A nanobody against the transcriptional regulator BetI

The starting design was a nanobody of 124 residues, modelled against a mostly helical surface of BetI, an HTH-type transcriptional regulator from Actinomycetes. Every structure and every effect on binding described here came from computation, not from an experiment.

Target sequence: MPRYVDPEERVRDIVAASLQALSEGGLAELTLRKIAQRMGGSITLITHYFANREALLDAVMEYVLVDADVVLEEIEQIAEPRDRLRVALQWFLPDTEEGLRQERARVALLTHQGAEPVIRRNLARMEPAMRAVLVRAVEELVPADELEGTVDMVRVWVSGIALSVVEHPEIWTPERQLAALERFLKVLSLVELPAG

Starting nanobody, numbered sequentially rather than by an antibody scheme: QVQLVESGGGMVQPGGSLRLSCAASGFISDIKSMSWVRRAPGKGPEWVSTILTSGSFTSYADSVKGRFTISRDNAKNTLYLQMNSLKPEDTALYYCTAFRGNSLSPSPSSRSYWGQGTQVTVSS

Predicted starting complex, target first:
Amino acid sequence: MPRYVDPEERVRDIVAASLQALSEGGLAELTLRKIAQRMGGSITLITHYFANREALLDAVMEYVLVDADVVLEEIEQIAEPRDRLRVALQWFLPDTEEGLRQERARVALLTHQGAEPVIRRNLARMEPAMRAVLVRAVEELVPADELEGTVDMVRVWVSGIALSVVEHPEIWTPERQLAALERFLKVLSLVELPAG
Amino acid sequence: QVQLVESGGGMVQPGGSLRLSCAASGFISDIKSMSWVRRAPGKGPEWVSTILTSGSFTSYADSVKGRFTISRDNAKNTLYLQMNSLKPEDTALYYCTAFRGNSLSPSPSSRSYWGQGTQVTVSS
């Protein structure tokens, strides 16, 4: 007997099953058939929403990547320059259970970009979008001739902290991540920012 | 979908206090931050304050620092704005807003959510 299911809820369930499959058996488990089996249904359960594996993988990538347009929209409304940077950086921290799940999946998928064009394209699209966020967050805090170098340092810090959390989540609690963020902001302020 | 419902607005004399509430419901696990934005008559939107849901970070516009306090009850998924020492300049329609941490949606839509607003009027 068919049951009505909210399409948004169904898509979310398929993506969640895909993330679970990835964590348990790697990218080889991300096939329409295996995801359908994991959800206890036929392949039609999946193909109603995703025509092929490439479409499913696109949706997974969109879910695990931070939406840079949302971050830009939020930090643009914040008038305090130092708070723009603090908010932007916290968006990229895997400091919640869901954020950690997303970041683990992103790291796992990253290792396959050489063989999977969908992964490579999504990562290539994300990088300039992420830089745009960081430029907006930093541009009022440093002189123009220091902007590019400062953004590079911030970008590297984001990658470093995110990977550290994935490697050692029991060490890198949300509290410790936030403490590291505040220390990093203090280091940046020794260049051109007032004491906070 | 996320639904935001504000309450607690009203009329108050200068120097008085009000506490605004914003109840969030729906798929709220995706919300990363929440804010108060106000719109005074004849003016565009003005950001008031932001709180991040995963940490205890808060930020305030200069015009309200020291007078307003943003807070969130994670168990009730309710955002608050405690407004003290109110001035006539604080008269506005106050909106609760929220920003989602991911974009899994079957259709194009805004990445931010807005409530209907609650009116605050400060006059003698």

In CDR1, Phe27 lay against target Arg12, Lys32 met target Gln90, Trp91 and Asp95, and Ser33 and Ser35 hydrogen-bonded to target Glu74 and Gln77, respectively. In CDR2, Leu52 touched target Val87 and Gln90, while Phe57 covered target Asp83, Arg86 and Val87. In CDR3, Phe99 rested on target Val70, Glu73, Glu74, Gln77 and Trp91, and Leu104 on target Val15 and Tyr63. The framework also took part, with Trp47 against target residues 77 to 79 and Lys65 paired with target Glu80. Each new design was compared with its parent, the best design up to that point.

F57D, in CDR2, was predicted to diminish binding greatly. The phenyl ring had covered target Asp83, Arg86 and Val87, and with aspartate the nanobody could not be placed reliably. Losing a broad nonpolar surface while bringing a negative charge toward target Asp83 probably explained this. Phe57 stayed.

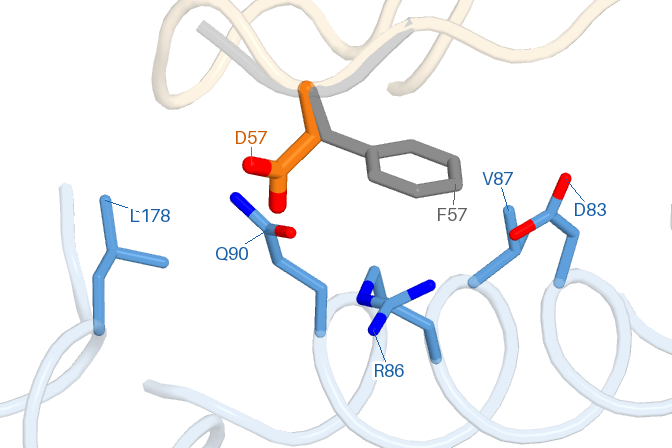
F57D laid onto the parent's pose near target Asp83, Arg86 and Val87, with the old side chain gray, the new one orange and target residues blue. Only one of the repeated predictions is pictured each time, with dashes for its possible hydrogen bonds; only those that persist from model to model count as bonds in the text.

F99R, in CDR3, left predicted binding about the same. Arginine still touched target Val70 and Glu73 and formed a salt bridge with Glu74, but gave up the ring's contacts with target Gln77 and Trp91. Binder Ser35 and Trp47 also lost contacts, while Gly101 gained a backbone hydrogen bond to target Asp67. Gains and losses apparently cancelled, and the parent was retained.

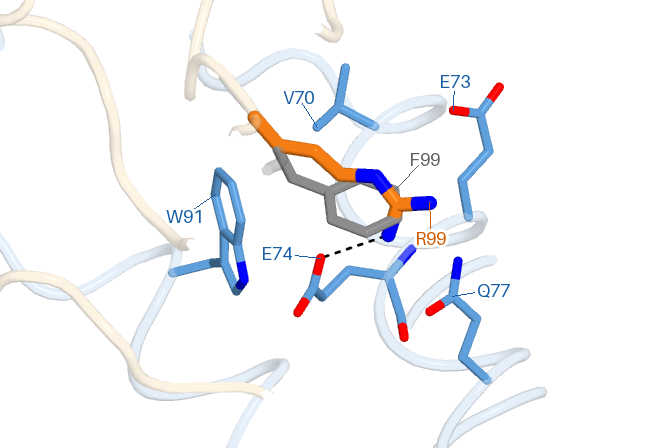
F99R beside target Val70, Glu73, Glu74, Gln77 and Trp91.

P106E, further along CDR3, was predicted to improve binding. Proline had only grazed target Glu8, and glutamate had no consistent partner, so direct contacts did not explain the gain. Proline restricts the backbone, and removing it may have let the loop settle more comfortably. This design became the parent.

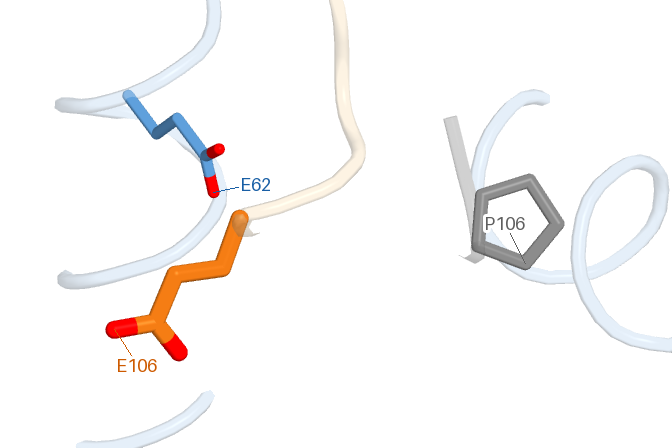
P106E near target Glu62, with the old binder laid onto the new pose.

E106L, at the same position, was expected to hurt binding. Where glutamate had made no lasting contact, leucine reached target Val11 and Phe50, and binder Lys32, Ser103 and Ser105 gained hydrogen bonds. These additions did not account for the decline, a reminder that extra contacts need not mean a better fit. Glu106 was kept.

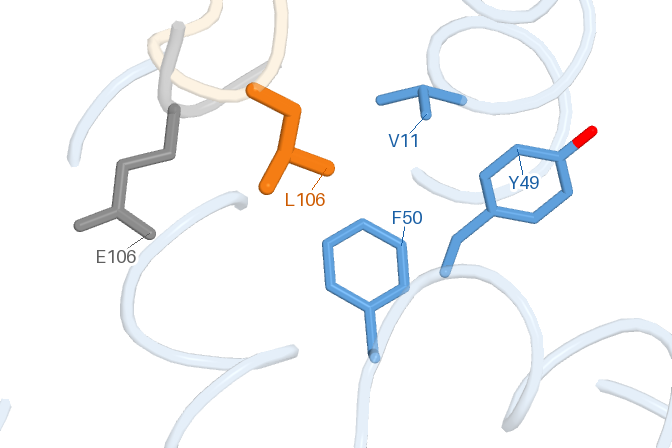
E106L near target Val11, Tyr49 and Phe50, with the old binder laid onto the new pose.

With L52F in CDR2 and N102G and S103I in CDR3, predicted binding was much weaker. In the parent, Leu52 had rested on target Val87 and Gln90, Asn102 had hydrogen-bonded to target Gln102, and Ser103 had brushed target Glu62. The variant had no dependable pose and was dropped. Added bulk or a looser loop could have been responsible, but no single change could be blamed.

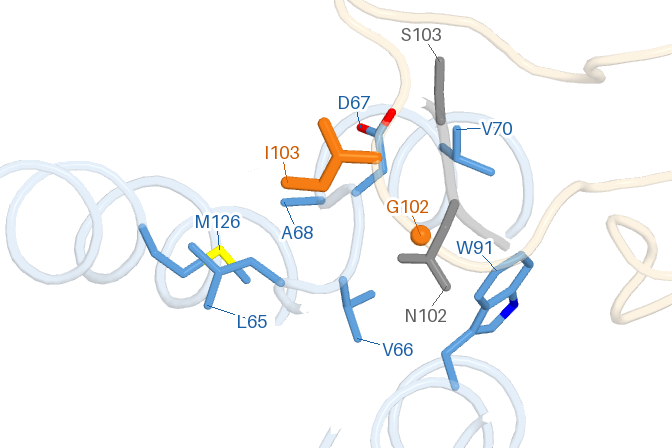
S103I and N102G laid onto the parent's pose near target Leu65, Val66, Asp67 and Val70.

The predicted effect of T53G, in CDR2, was negative. Threonine had no regular contact with the target, and glycine only skimmed target Thr96. The contacts offered little explanation, though the flexibility of glycine may have unsettled the loop carrying binder Leu52 and Phe57. Thr53 remained.

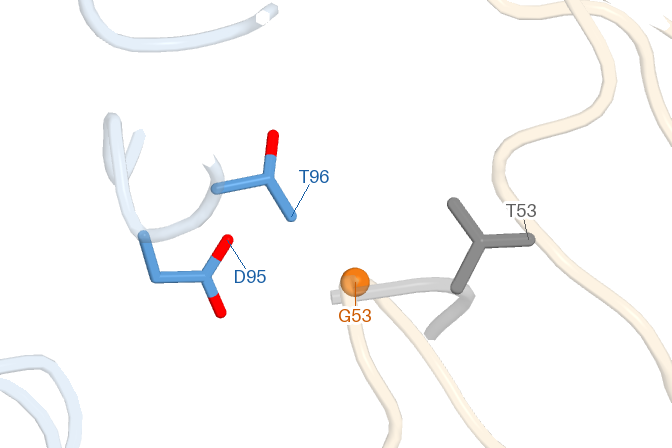
T53G near target Asp95 and Thr96, with the old binder laid onto the new pose.

Together, F57H, N102L and S112N were predicted to impair binding severely. They replaced the phenyl ring over target Asp83, Arg86 and Val87, along with the side chains that hydrogen-bonded to target Gln102 and Glu73. No trustworthy pose emerged, and the parent stood. The loss of binder Phe57 was a plausible cause, given F57D, but this design did not isolate it.

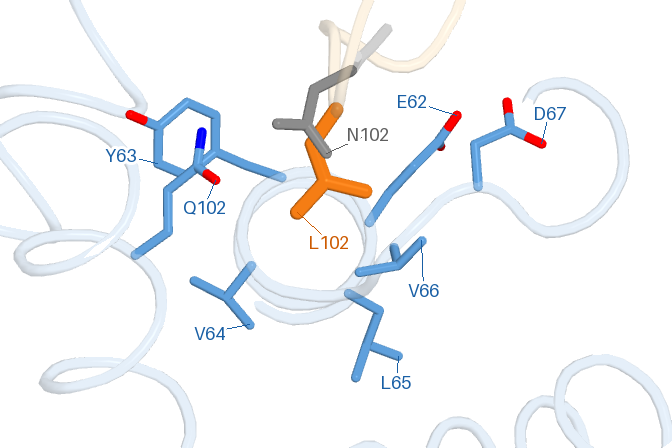
N102L among target Glu62, Tyr63, Leu65, Asp67 and Gln102.

L104M, in CDR3, was expected to hurt binding badly. Leucine had sat against target Arg12, Val15 and Tyr63. Methionine kept the latter two but touched target Val11 in place of Arg12. Meanwhile, binder Trp47 lost target Ala79, and binder Asp30 approached the similarly charged target Glu98. The site seemed to prefer branched leucine to a longer, more flexible chain, and Leu104 was retained.

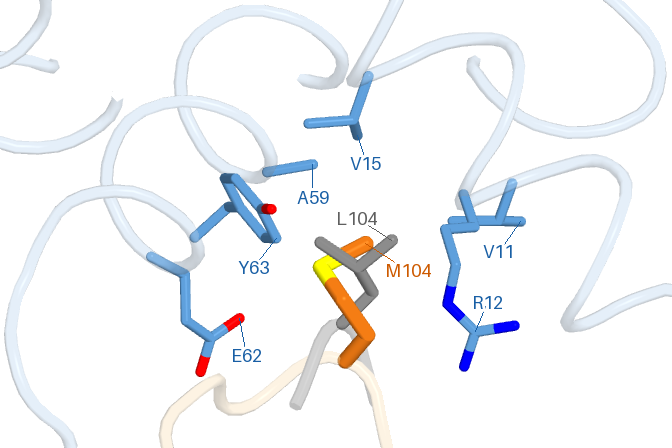
L104M beside target Val11, Arg12, Val15 and Tyr63.

The CDR3 changes T97N, N102I and R111H were jointly predicted to diminish binding. Asn97 turned a faint contact with target Gln77 into a hydrogen bond. Ile102 leaned on target Tyr63 and bonded to target Gln102 through its backbone. His111 still touched target Val70 but lacked arginine's salt bridge to target Asp67. The individual effects could not be separated, and none of these changes was kept.

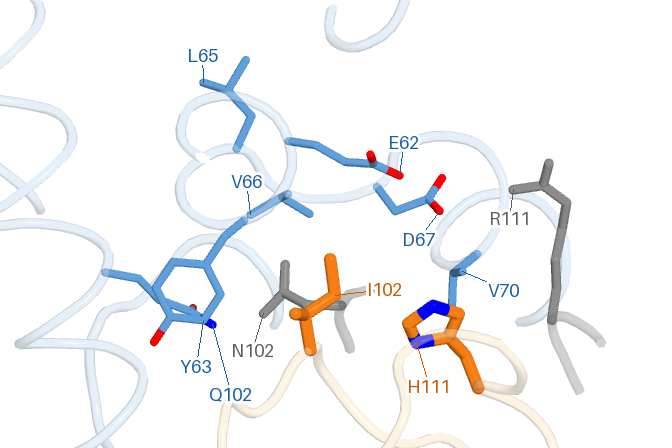
N102I and R111H with target Tyr63, Asp67, Val70 and Gln102.

N102A was predicted to boost binding. In place of asparagine's hydrogen bond to target Gln102, alanine made one through its backbone and also touched target Tyr63. Binder Leu104 gained contact with target Ala16 and a backbone hydrogen bond to target Glu98, and binder Arg100 no longer lay near the positive target Arg12. A better seated loop may have outweighed the loss of binder Arg111's contacts with target Asp67 and Val70. This design became the parent, carrying Ala102 and Glu106.

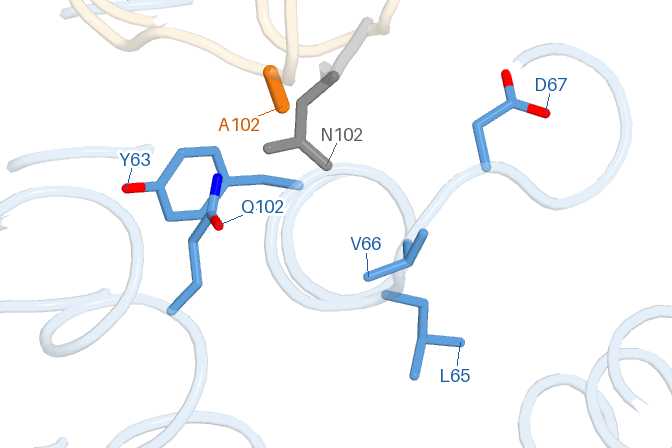
N102A beside target Tyr63, Leu65, Asp67 and Gln102.

Predicted binding was weaker with S56I, F99K and P108L. Ile56 reached target Leu178, where serine had made no stable contact. Lys99 formed a salt bridge with target Glu74 but lost the ring's contacts with Glu73, Gln77 and Trp91. Leu108 met target Val11, whereas proline had met Arg12. The whole nanobody also shifted, further obscuring each change's role, and the design was set aside.

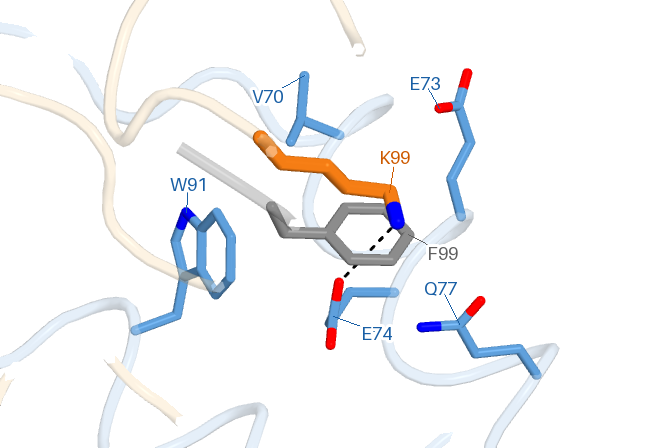
F99K beside target Val70, Glu73, Glu74, Gln77 and Trp91.

E106L, now on the Ala102 parent, had a strongly negative predicted effect. In this parent, the backbone of Glu106 hydrogen-bonded to target Arg12. Leucine instead lay among target Leu19, Val60, Met61 and Val64, and the nanobody moved. Binder Lys32 gained hydrogen bonds, but Ser33 lost target Glu74, and Phe99 lost target Val70 and Glu73. In both parents, leucine may have drawn the loop toward nonpolar patches at the expense of the overall fit. Glu106 stayed.

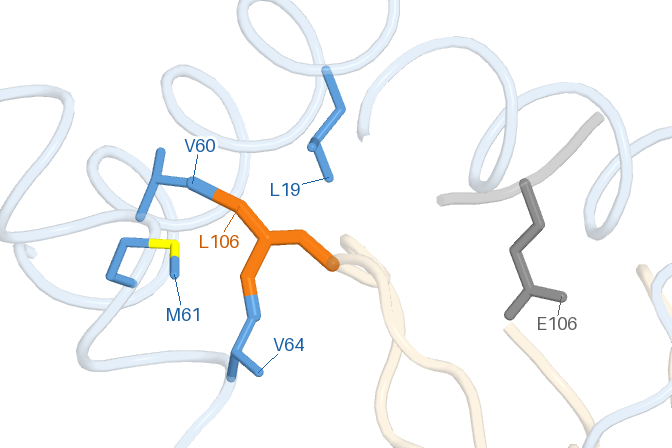
E106L among target Leu19, Val60, Met61 and Val64, with the old binder laid onto the new pose.

T50L, in CDR2, was predicted to impair binding. Threonine had lightly touched target Glu74, Gln77 and Ile78. Leucine made fuller contact with Glu74 and Ile78, but binder Phe99 parted from target Trp91. The larger side chain may have crowded an area that already fitted, and it was not carried forward.

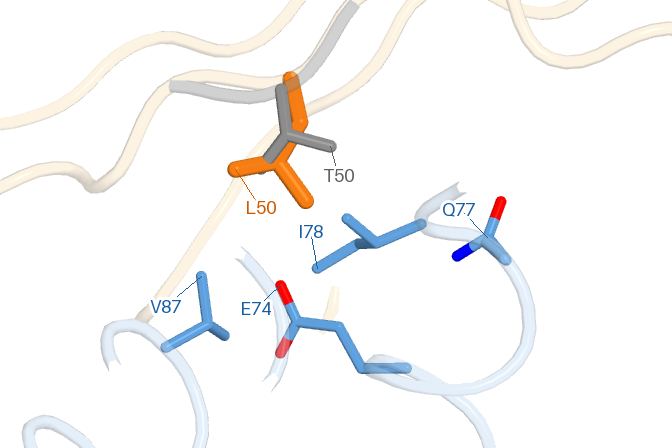
T50L beside target Glu74, Gln77, Ile78 and Val87.

The combination of L52V, A102N and P108L was expected to help binding. Val52 preserved the contact with target Gln90. Asn102 kept alanine's contacts and added hydrogen bonds to the backbone of target Glu62, Tyr63 and Leu65. Leu108 extended proline's contact with target Arg12 to Val15 and Tyr63, the patch also occupied by binder Leu104. Alanine had earlier outperformed asparagine, so the value of position 102 may have depended on its neighbours, although no change could be credited alone. This design became the parent.

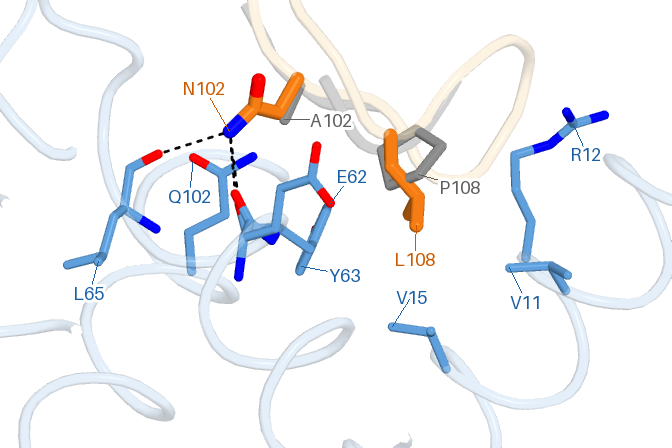
A102N and P108L with target Arg12, Val15, Glu62, Tyr63 and Leu65.

S56I alone, in CDR2, was predicted to diminish binding. Serine had just reached target Leu178, and isoleucine rested against it more fully. Binder Asp30 also came into contact with target Glu98. Repulsion between those acids might have offset the new nonpolar contact, but the cause was uncertain. Ser56 was kept.

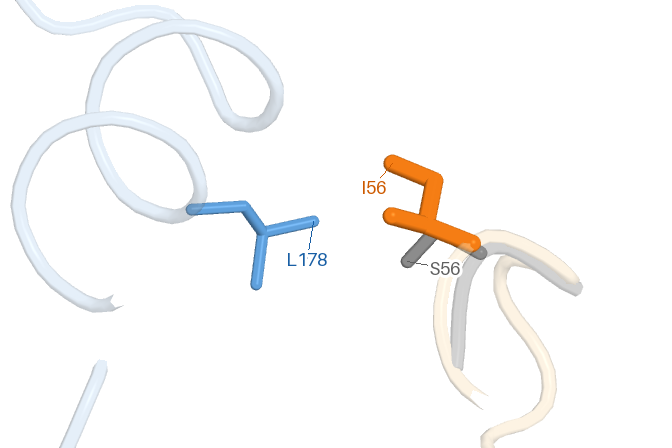
S56I beside target Leu178.

With V52L, T53G and S56I together in CDR2, predicted binding was far weaker. In the parent, Val52 had touched target Gln90, Thr53 had no lasting partner, and Ser56 had grazed target Leu178. The variant could not be positioned with confidence and was rejected. T53G and S56I had each been unfavorable alone, so their costs may have compounded.

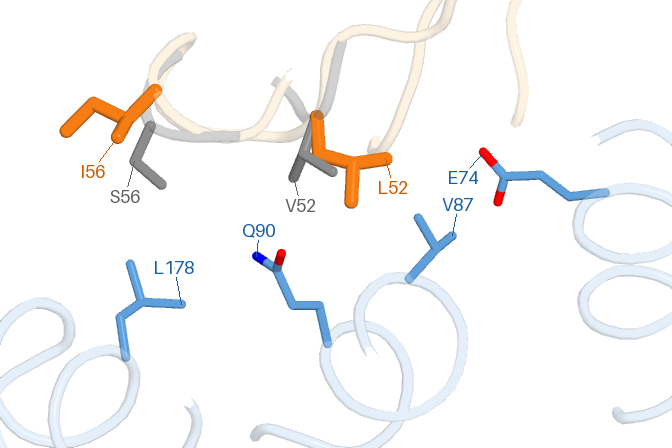
V52L and S56I laid onto the parent's pose near target Val87, Gln90 and Leu178.

The best design overall was the one produced by L52V, A102N and P108L. Because position 102 had returned to asparagine, it differed from the start only by L52V, P106E and P108L. Its predicted binding was much stronger than that of the starting nanobody, and its interface was modelled with confidence.

Best design: QVQLVESGGGMVQPGGSLRLSCAASGFISDIKSMSWVRRAPGKGPEWVSTIVTSGSFTSYADSVKGRFTISRDNAKNTLYLQMNSLKPEDTALYYCTAFRGNSLSESLSSRSYWGQGTQVTVSS

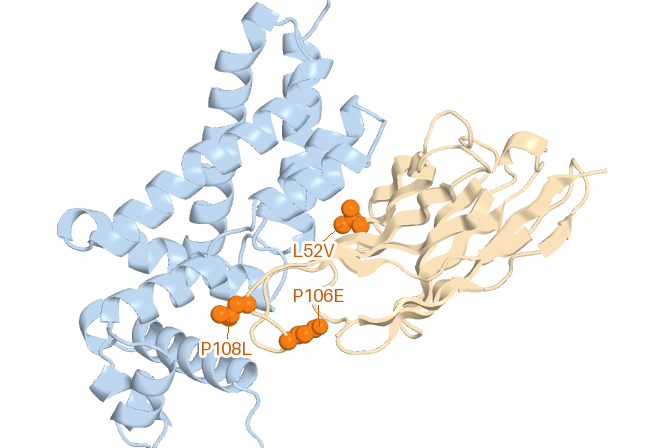
The whole final complex, with the target pale blue, the binder pale orange and the side chains that differ from the start as orange spheres.

The predictions favored a binder that covered several patches of BetI with well-fitting nonpolar side chains: Phe57 on target Asp83, Arg86 and Val87, Trp47 on target residues 77 to 80, and Leu104, accompanied by Leu108, on target Val15 and Tyr63. Phe99 lay against target Glu74 and Trp91, although arginine served about as well at that position. Polar residues surrounded these contacts. Binder Ser33, Ser35, Ser59 and Ser112 hydrogen-bonded to target Glu74, Gln77, Asp83 and Glu73, respectively, and binder Lys65 paired with target Glu80.

Within the binder, the predictions also favored glutamate over proline or leucine at 106, and alanine or asparagine at 102 according to context. They argued against aspartate at 57, methionine at 104, glycine at 53, and larger nonpolar residues in place of Thr50 or Ser56. Added nonpolar contact was not enough on its own, and the favored designs extended the fit of CDR3 while leaving the main contacts elsewhere in place.